The target was a WXG100 family type VII secretion target from Lachnospiraceae: MSSQTIELHFKEIMSLASRIKELKRKLSSLAGEEMMQIINSIQAGWNSECADILTGKEVKIVSMMLEEAEHLNSLAEEMEDQAKKMYQREIFNARLAFTRNY

Our starting point was an 84-residue minibinder: MEELEKILEIILFIDKRLKGRIKNLKFNLRWFYRPFRSSKHGEPDPEFAKETSDKLETPLIELIQTEFEVREEFQKILAKADEE

The site was a long, mostly helical surface, with leucines, isoleucines and methionines flanked by charged residues and Trp46 in a loop. The binder laid two helices and their connecting loop along it. Every structure and outcome here was computed by a model rather than measured. Each round altered the working design, our best so far, which was replaced only when a variant improved on it.

## Round 1

We began with Pro44→Ile + Ile64→His. The binder's loop proline rested on target Trp46, and its isoleucine on Glu68. The pair was predicted to bind more weakly. Both contacts survived and His64 added a hydrogen bond to Glu68, but binder Phe36 lost its backbone hydrogen bond to Ser41. Removing proline may have loosened the loop.

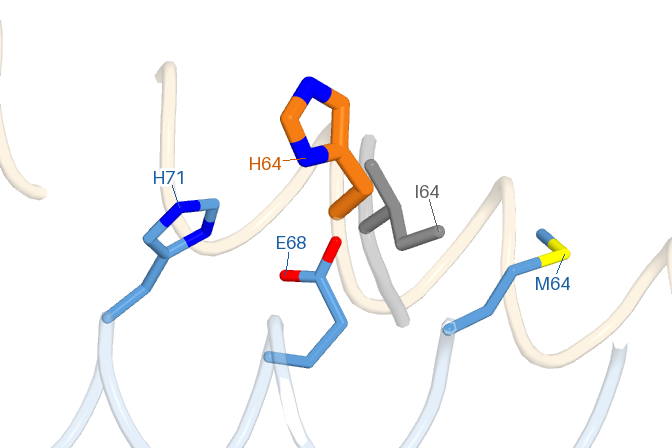
Ile64→His near target Met64, Glu68 and His71, with the old side chain gray, the new one orange and target residues blue. These views use one predicted model apiece and draw its polar contacts as dashes; only those that persist from model to model count as bonds in the text.

## Round 2

Next came Arg71→Phe + Gln75→Lys. The arginine hydrogen-bonded to the target's His71 backbone, packed against Leu75 and formed a salt bridge with Glu78, which the glutamine also hydrogen-bonded. The calculation strongly disfavored this variant. No reliable pose emerged, perhaps because phenylalanine cannot supply arginine's polar bonds.

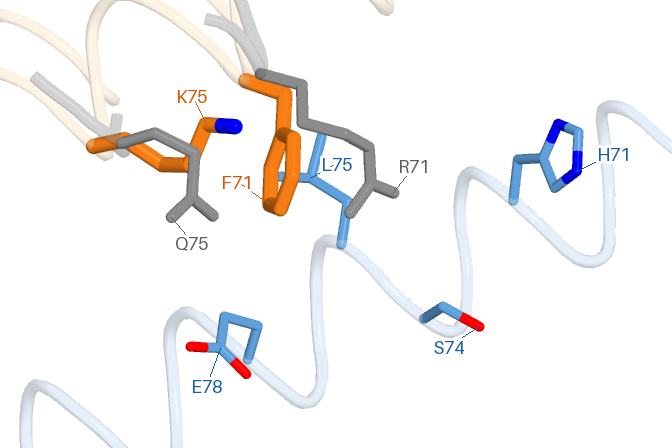
Arg71→Phe + Gln75→Lys, with target His71, Ser74, Leu75 and Glu78.

## Round 3

Ile22→Trp + Arg71→Leu changed the same arginine, along with an isoleucine touching target Leu23. This was a far poorer predicted binder, which the model could not place with confidence. Losing arginine was a shared suspect, though tryptophan's bulk could also have mattered.

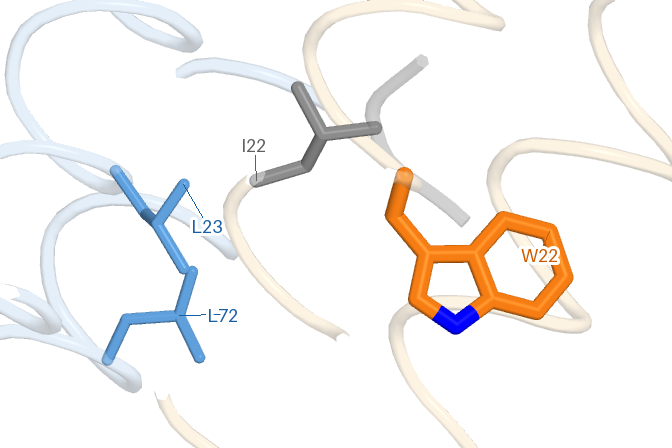
Ile22→Trp near target Leu23 and Leu72, with the variant laid onto the earlier pose.

## Round 4

In Leu8→Ile + Glu57→Thr, the leucine had packed against target Ile13 and Leu16, while the glutamate had no lasting partner. The variant was predicted to bind more tightly and became the working design. Ile8 made no stable contact, and Thr57 only grazed target Ile61. However, binder Leu4, Ile7 and Ile11 now met target Leu8, His9 and Glu12, respectively, so the benefit may have come from reseating the first helix.

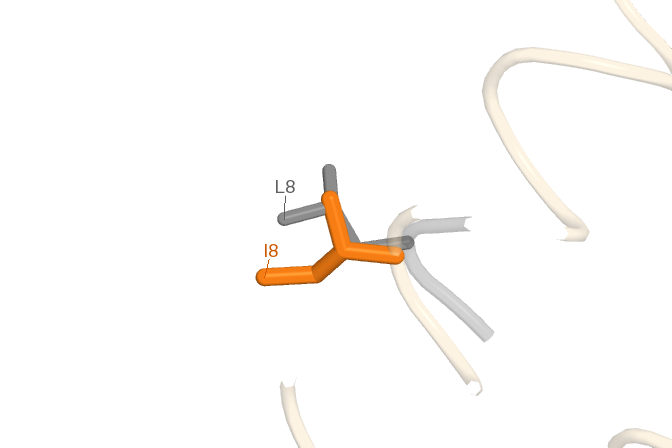
Leu8→Ile, with the old binder laid onto the new pose and no target residue close enough to draw.

## Round 5

We then tried Lys19→Trp + Phe74→Val. The lysine brushed target Leu23, and the phenylalanine lay against Ile13, Met79 and Gln82. Together they were expected to hurt badly. Trp19 spread across target Glu22, Leu23 and Lys26, but Val74 kept only Met79, suggesting that it was too small to replace the ring.

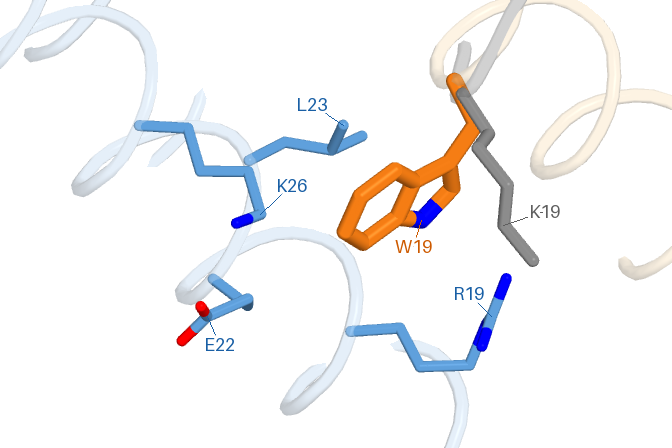
Lys19→Trp beside target Arg19, Glu22, Leu23 and Lys26.

## Round 6

Arg37→Val + Leu78→Phe replaced a faint contact with target Ile38 and a firmer one with Gln82. Predicted binding was much worse. Val37 packed against Ile38, and Phe78 reached Met86 as well as Gln82, yet the first helix lost the contacts gained in round 4. That loss may have outweighed the local gains.

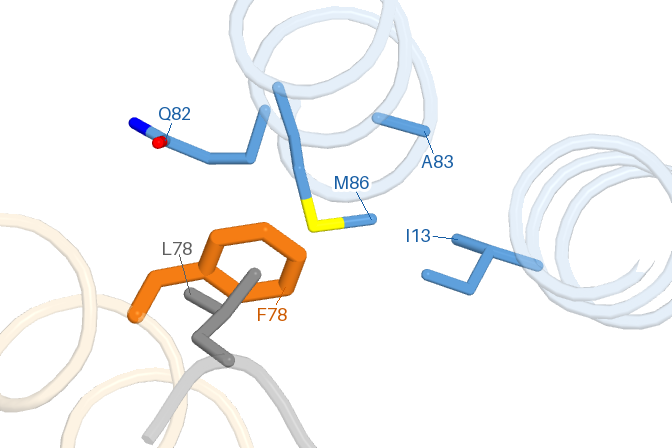
Leu78→Phe among target Ile13, Gln82, Ala83 and Met86.

## Round 7

Before Leu29→Ile + Asp82→Lys, the leucine sat against target Leu30, Met35 and Ile38, and the aspartate formed a salt bridge with Arg89. The calculation favored the pair, and we carried both forward. Ile29 traded Ile38 for Met65, while Lys82 gave up the salt bridge. Elsewhere, binder Glu43 gained a hydrogen bond to target Ser48, and Pro44 and Phe48 reached Leu54. Better seating around the loop plausibly helped, though neither substitution could be credited alone.

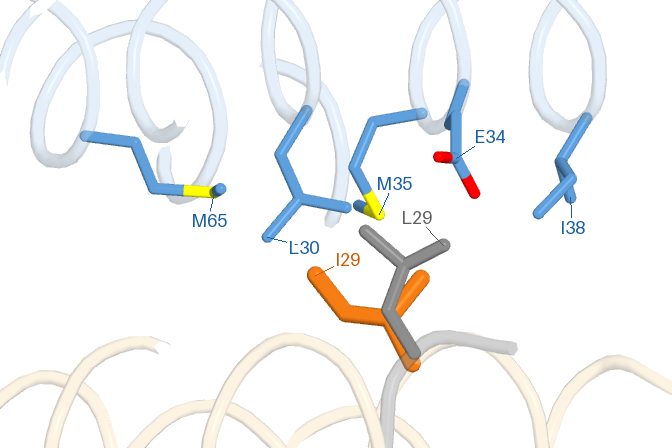
Leu29→Ile with target Leu30, Glu34, Met35, Ile38 and Met65.

## Round 8

Glu43→Tyr + Leu78→Gln altered the glutamate touching target Trp46 and Ser48, and the leucine on Gln82. The variant was predicted to bind far more weakly. The pose shifted, Tyr43 found no consistent partner, and Gln78 only skimmed target Glu78 and Gln82. The loop had probably lost a useful anchor.

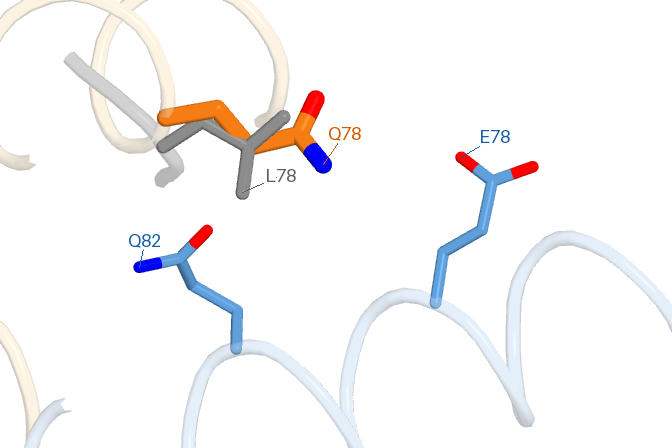
Leu78→Gln near target Glu78 and Gln82, with the old binder laid onto the new pose.

## Round 9

With Ser53→Phe + Ile64→Tyr, rings replaced a serine grazing target Lys57 and the isoleucine on Glu68. This proved a much poorer predicted binder. Phe53 packed against Lys57, and Tyr64 kept Glu68 while hydrogen-bonding to the target's Met64 backbone. But the first helix lost its contacts with target His9, Glu12 and Leu16, so the added bulk may have disturbed the wider fit.

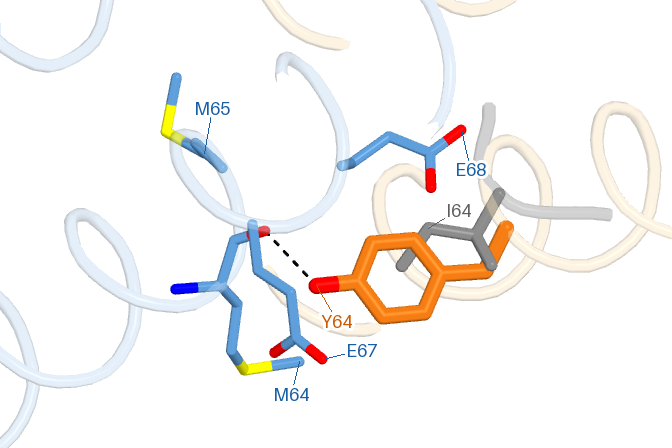
Ile64→Tyr beside target Met64, Met65, Glu67 and Glu68.

## Round 10

Phe36→Asp + Ser53→Phe revisited the serine near target Lys57 and changed a ring packed against Ile42 and Trp46. The combination was heavily disfavored by the calculation and yielded no trustworthy pose. Putting a charge against that hydrophobic patch was a likely cost.

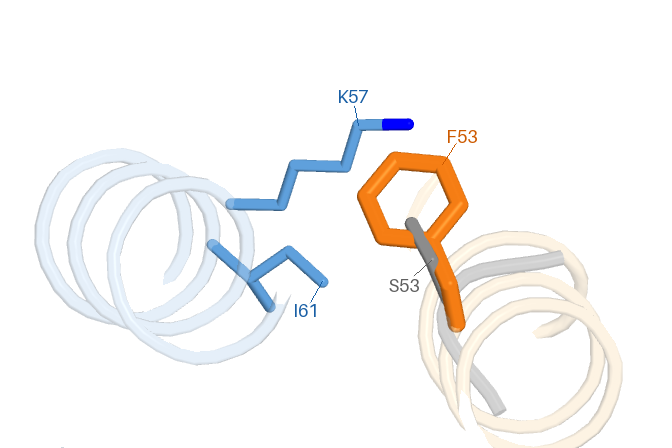
Ser53→Phe with target Lys57 and Ile61.

## Round 11

Ile22→Leu + Ile64→Tyr exchanged the isoleucines on target Leu23 and Glu68. The design was predicted to bind much worse. Leu22 added target Leu27, and Tyr64 again bonded to the Met64 backbone, while binder Leu56 lost Met35. These modest changes did not explain so large a drop.

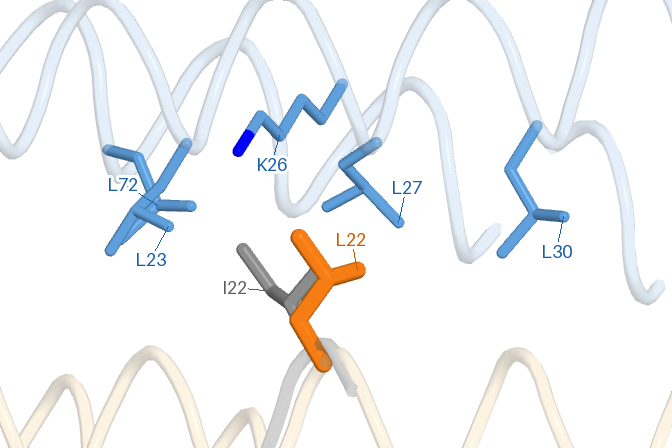
Ile22→Leu among target Leu23, Lys26, Leu27, Leu30 and Leu72.

## Round 12

In Phe74→Leu + Ala81→Leu, the ring had spanned target Ile13, Met79 and Gln82, and the alanine had touched Met86. The substitutions were expected to hurt severely, and the placement was too uncertain to read contacts from. Leucine may have been too small at 74, too large at 81, or both.

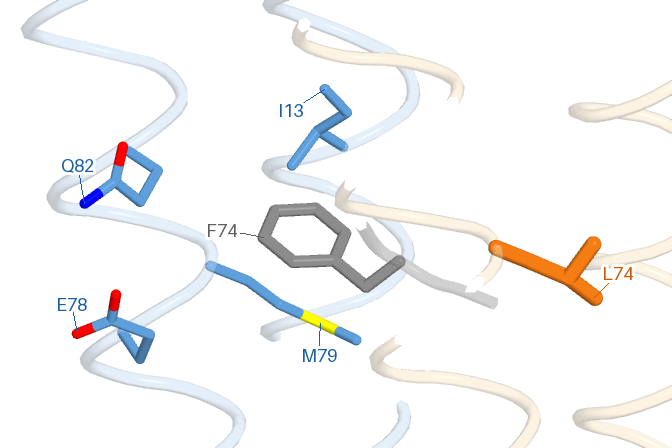
Phe74→Leu near target Ile13, Glu78, Met79 and Gln82, with the variant laid onto the earlier pose.

## Round 13

Phe36→Leu + Pro44→Ala changed two residues touching target Trp46, the first also meeting Ile42 and the second Leu54. The calculation strongly disfavored them. Leu36 kept only Ile42, Ala44 kept only Trp46, and binder Glu43 lost both its partners. Ring size and loop rigidity may each have mattered.

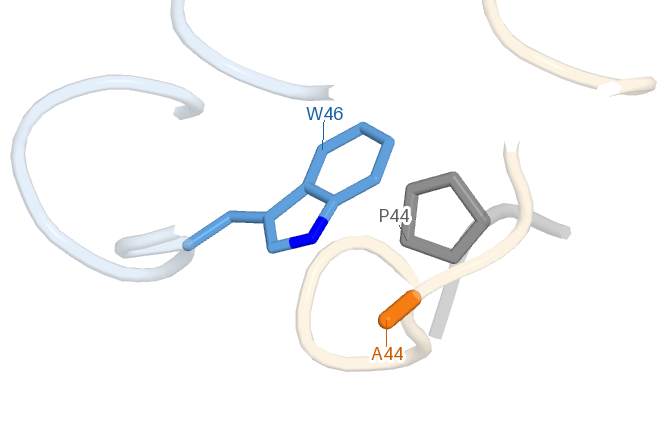
Pro44→Ala beside target Trp46, with the old binder laid onto the new pose.

## Round 14

Phe36→Asp + Ile64→Tyr combined earlier substitutions at residues facing target Ile42 and Trp46, and Glu68, respectively. Predicted binding was far weaker. The binder shifted and neither new side chain held a contact, consistent with both being poorly suited to these positions.

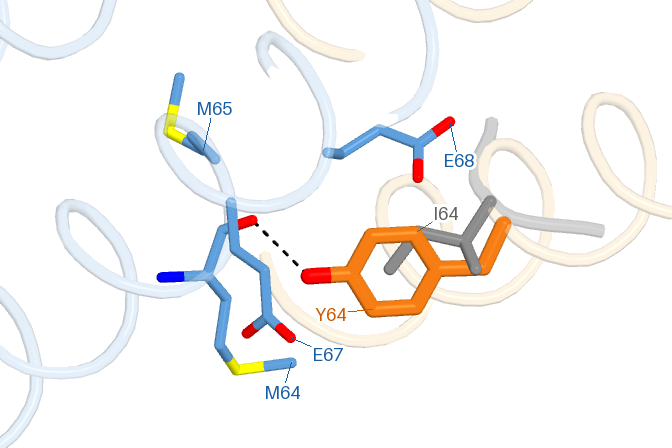
Ile64→Tyr with target Met64, Met65, Glu67 and Glu68.

## Round 15

Leu18→Ile + Leu60→Gly replaced one leucine on target Ile20 and another on Met64 and Met65. Predicted binding was essentially unchanged, so the working design stayed. In a shifted pose, Ile18 met target Leu23 and Leu72, while Gly60 lay lightly against Ile61 and Met65. New contacts, including a salt bridge from binder Glu3 to target Arg89, may have offset the lost packing.

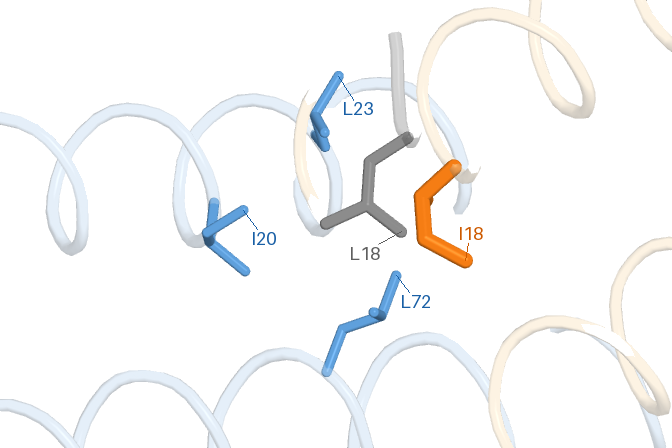
Leu18→Ile with target Ile20, Leu23 and Leu72.

## Round 16

Glu43→Val + Arg71→Met removed the glutamate on target Trp46 and Ser48, and the arginine on His71 and Leu75. The result was a far poorer predicted binder, with no dependable pose. Methionine offers length but cannot donate arginine's hydrogen bond, and valine cannot make glutamate's, so either loss could have contributed.

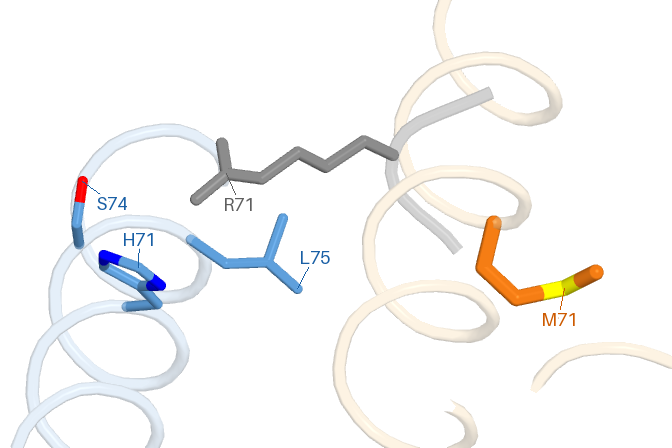
Arg71→Met near target His71, Ser74 and Leu75, with the variant laid onto the earlier pose.

## Round 17

Ile64→Tyr + Phe74→Thr changed the isoleucine on target Glu68 and the ring on Ile13, Met79 and Gln82. The pair was predicted to bind worse. Tyr64 touched target Glu68 and His71, and Thr74 touched Leu75 and Met79. Threonine apparently lacked the reach for Ile13 and Gln82, and the first helix again lost contacts.

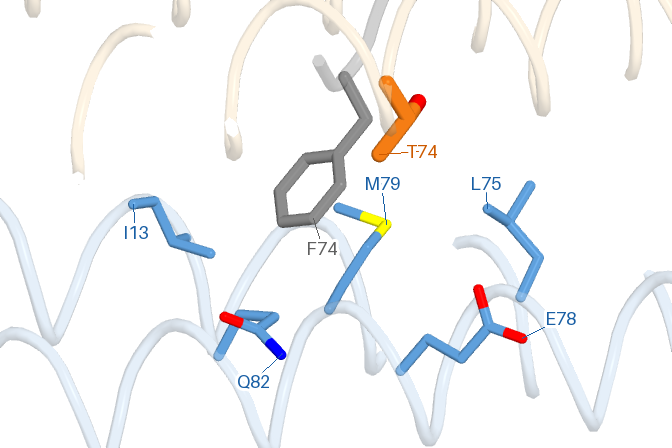
Phe74→Thr among target Ile13, Leu75, Glu78, Met79 and Gln82.

## What the target wanted

The best design came from round 7 and carried Leu8→Ile + Leu29→Ile + Glu57→Thr + Asp82→Lys. It was predicted to bind far more tightly than the start, with a confidently modelled interface.

Its sequence was: MEELEKIIEIILFIDKRLKGRIKNLKFNIRWFYRPFRSSKHGEPDPEFAKETSDKLTTPLIELIQTEFEVREEFQKILAKAKEE

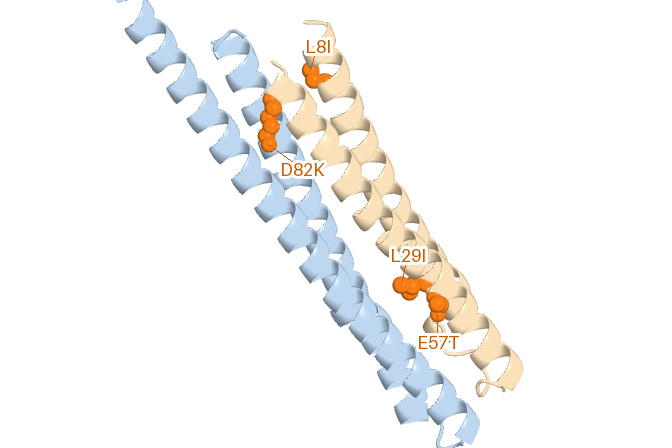
The final complex, with the target pale blue, the binder pale orange and side chains differing from the start as orange spheres.

Because substitutions came in pairs, lessons about single positions remained inferences. The predictions favored a long hydrophobic seam, with binder Ile22 on target Leu23, Ile29 among Leu30, Met35 and Met65, and Leu78 on Gln82. They favored aromatic rings at binder position 36, against target Ile42 and Trp46, and at 74, against Ile13, Met79 and Gln82. In the binder's loop they preferred a rigid Pro44 and a Glu43 able to hydrogen-bond to target Ser48, and further along, an Arg71 reaching the target's His71 backbone.

The predictions argued against hydrophobic replacements for that arginine or glutamate, smaller or polar substitutes for either phenylalanine, and rings at binder positions 53 and 64. An extra local contact was seldom enough: what they appeared to favor was keeping both helices and the loop seated together.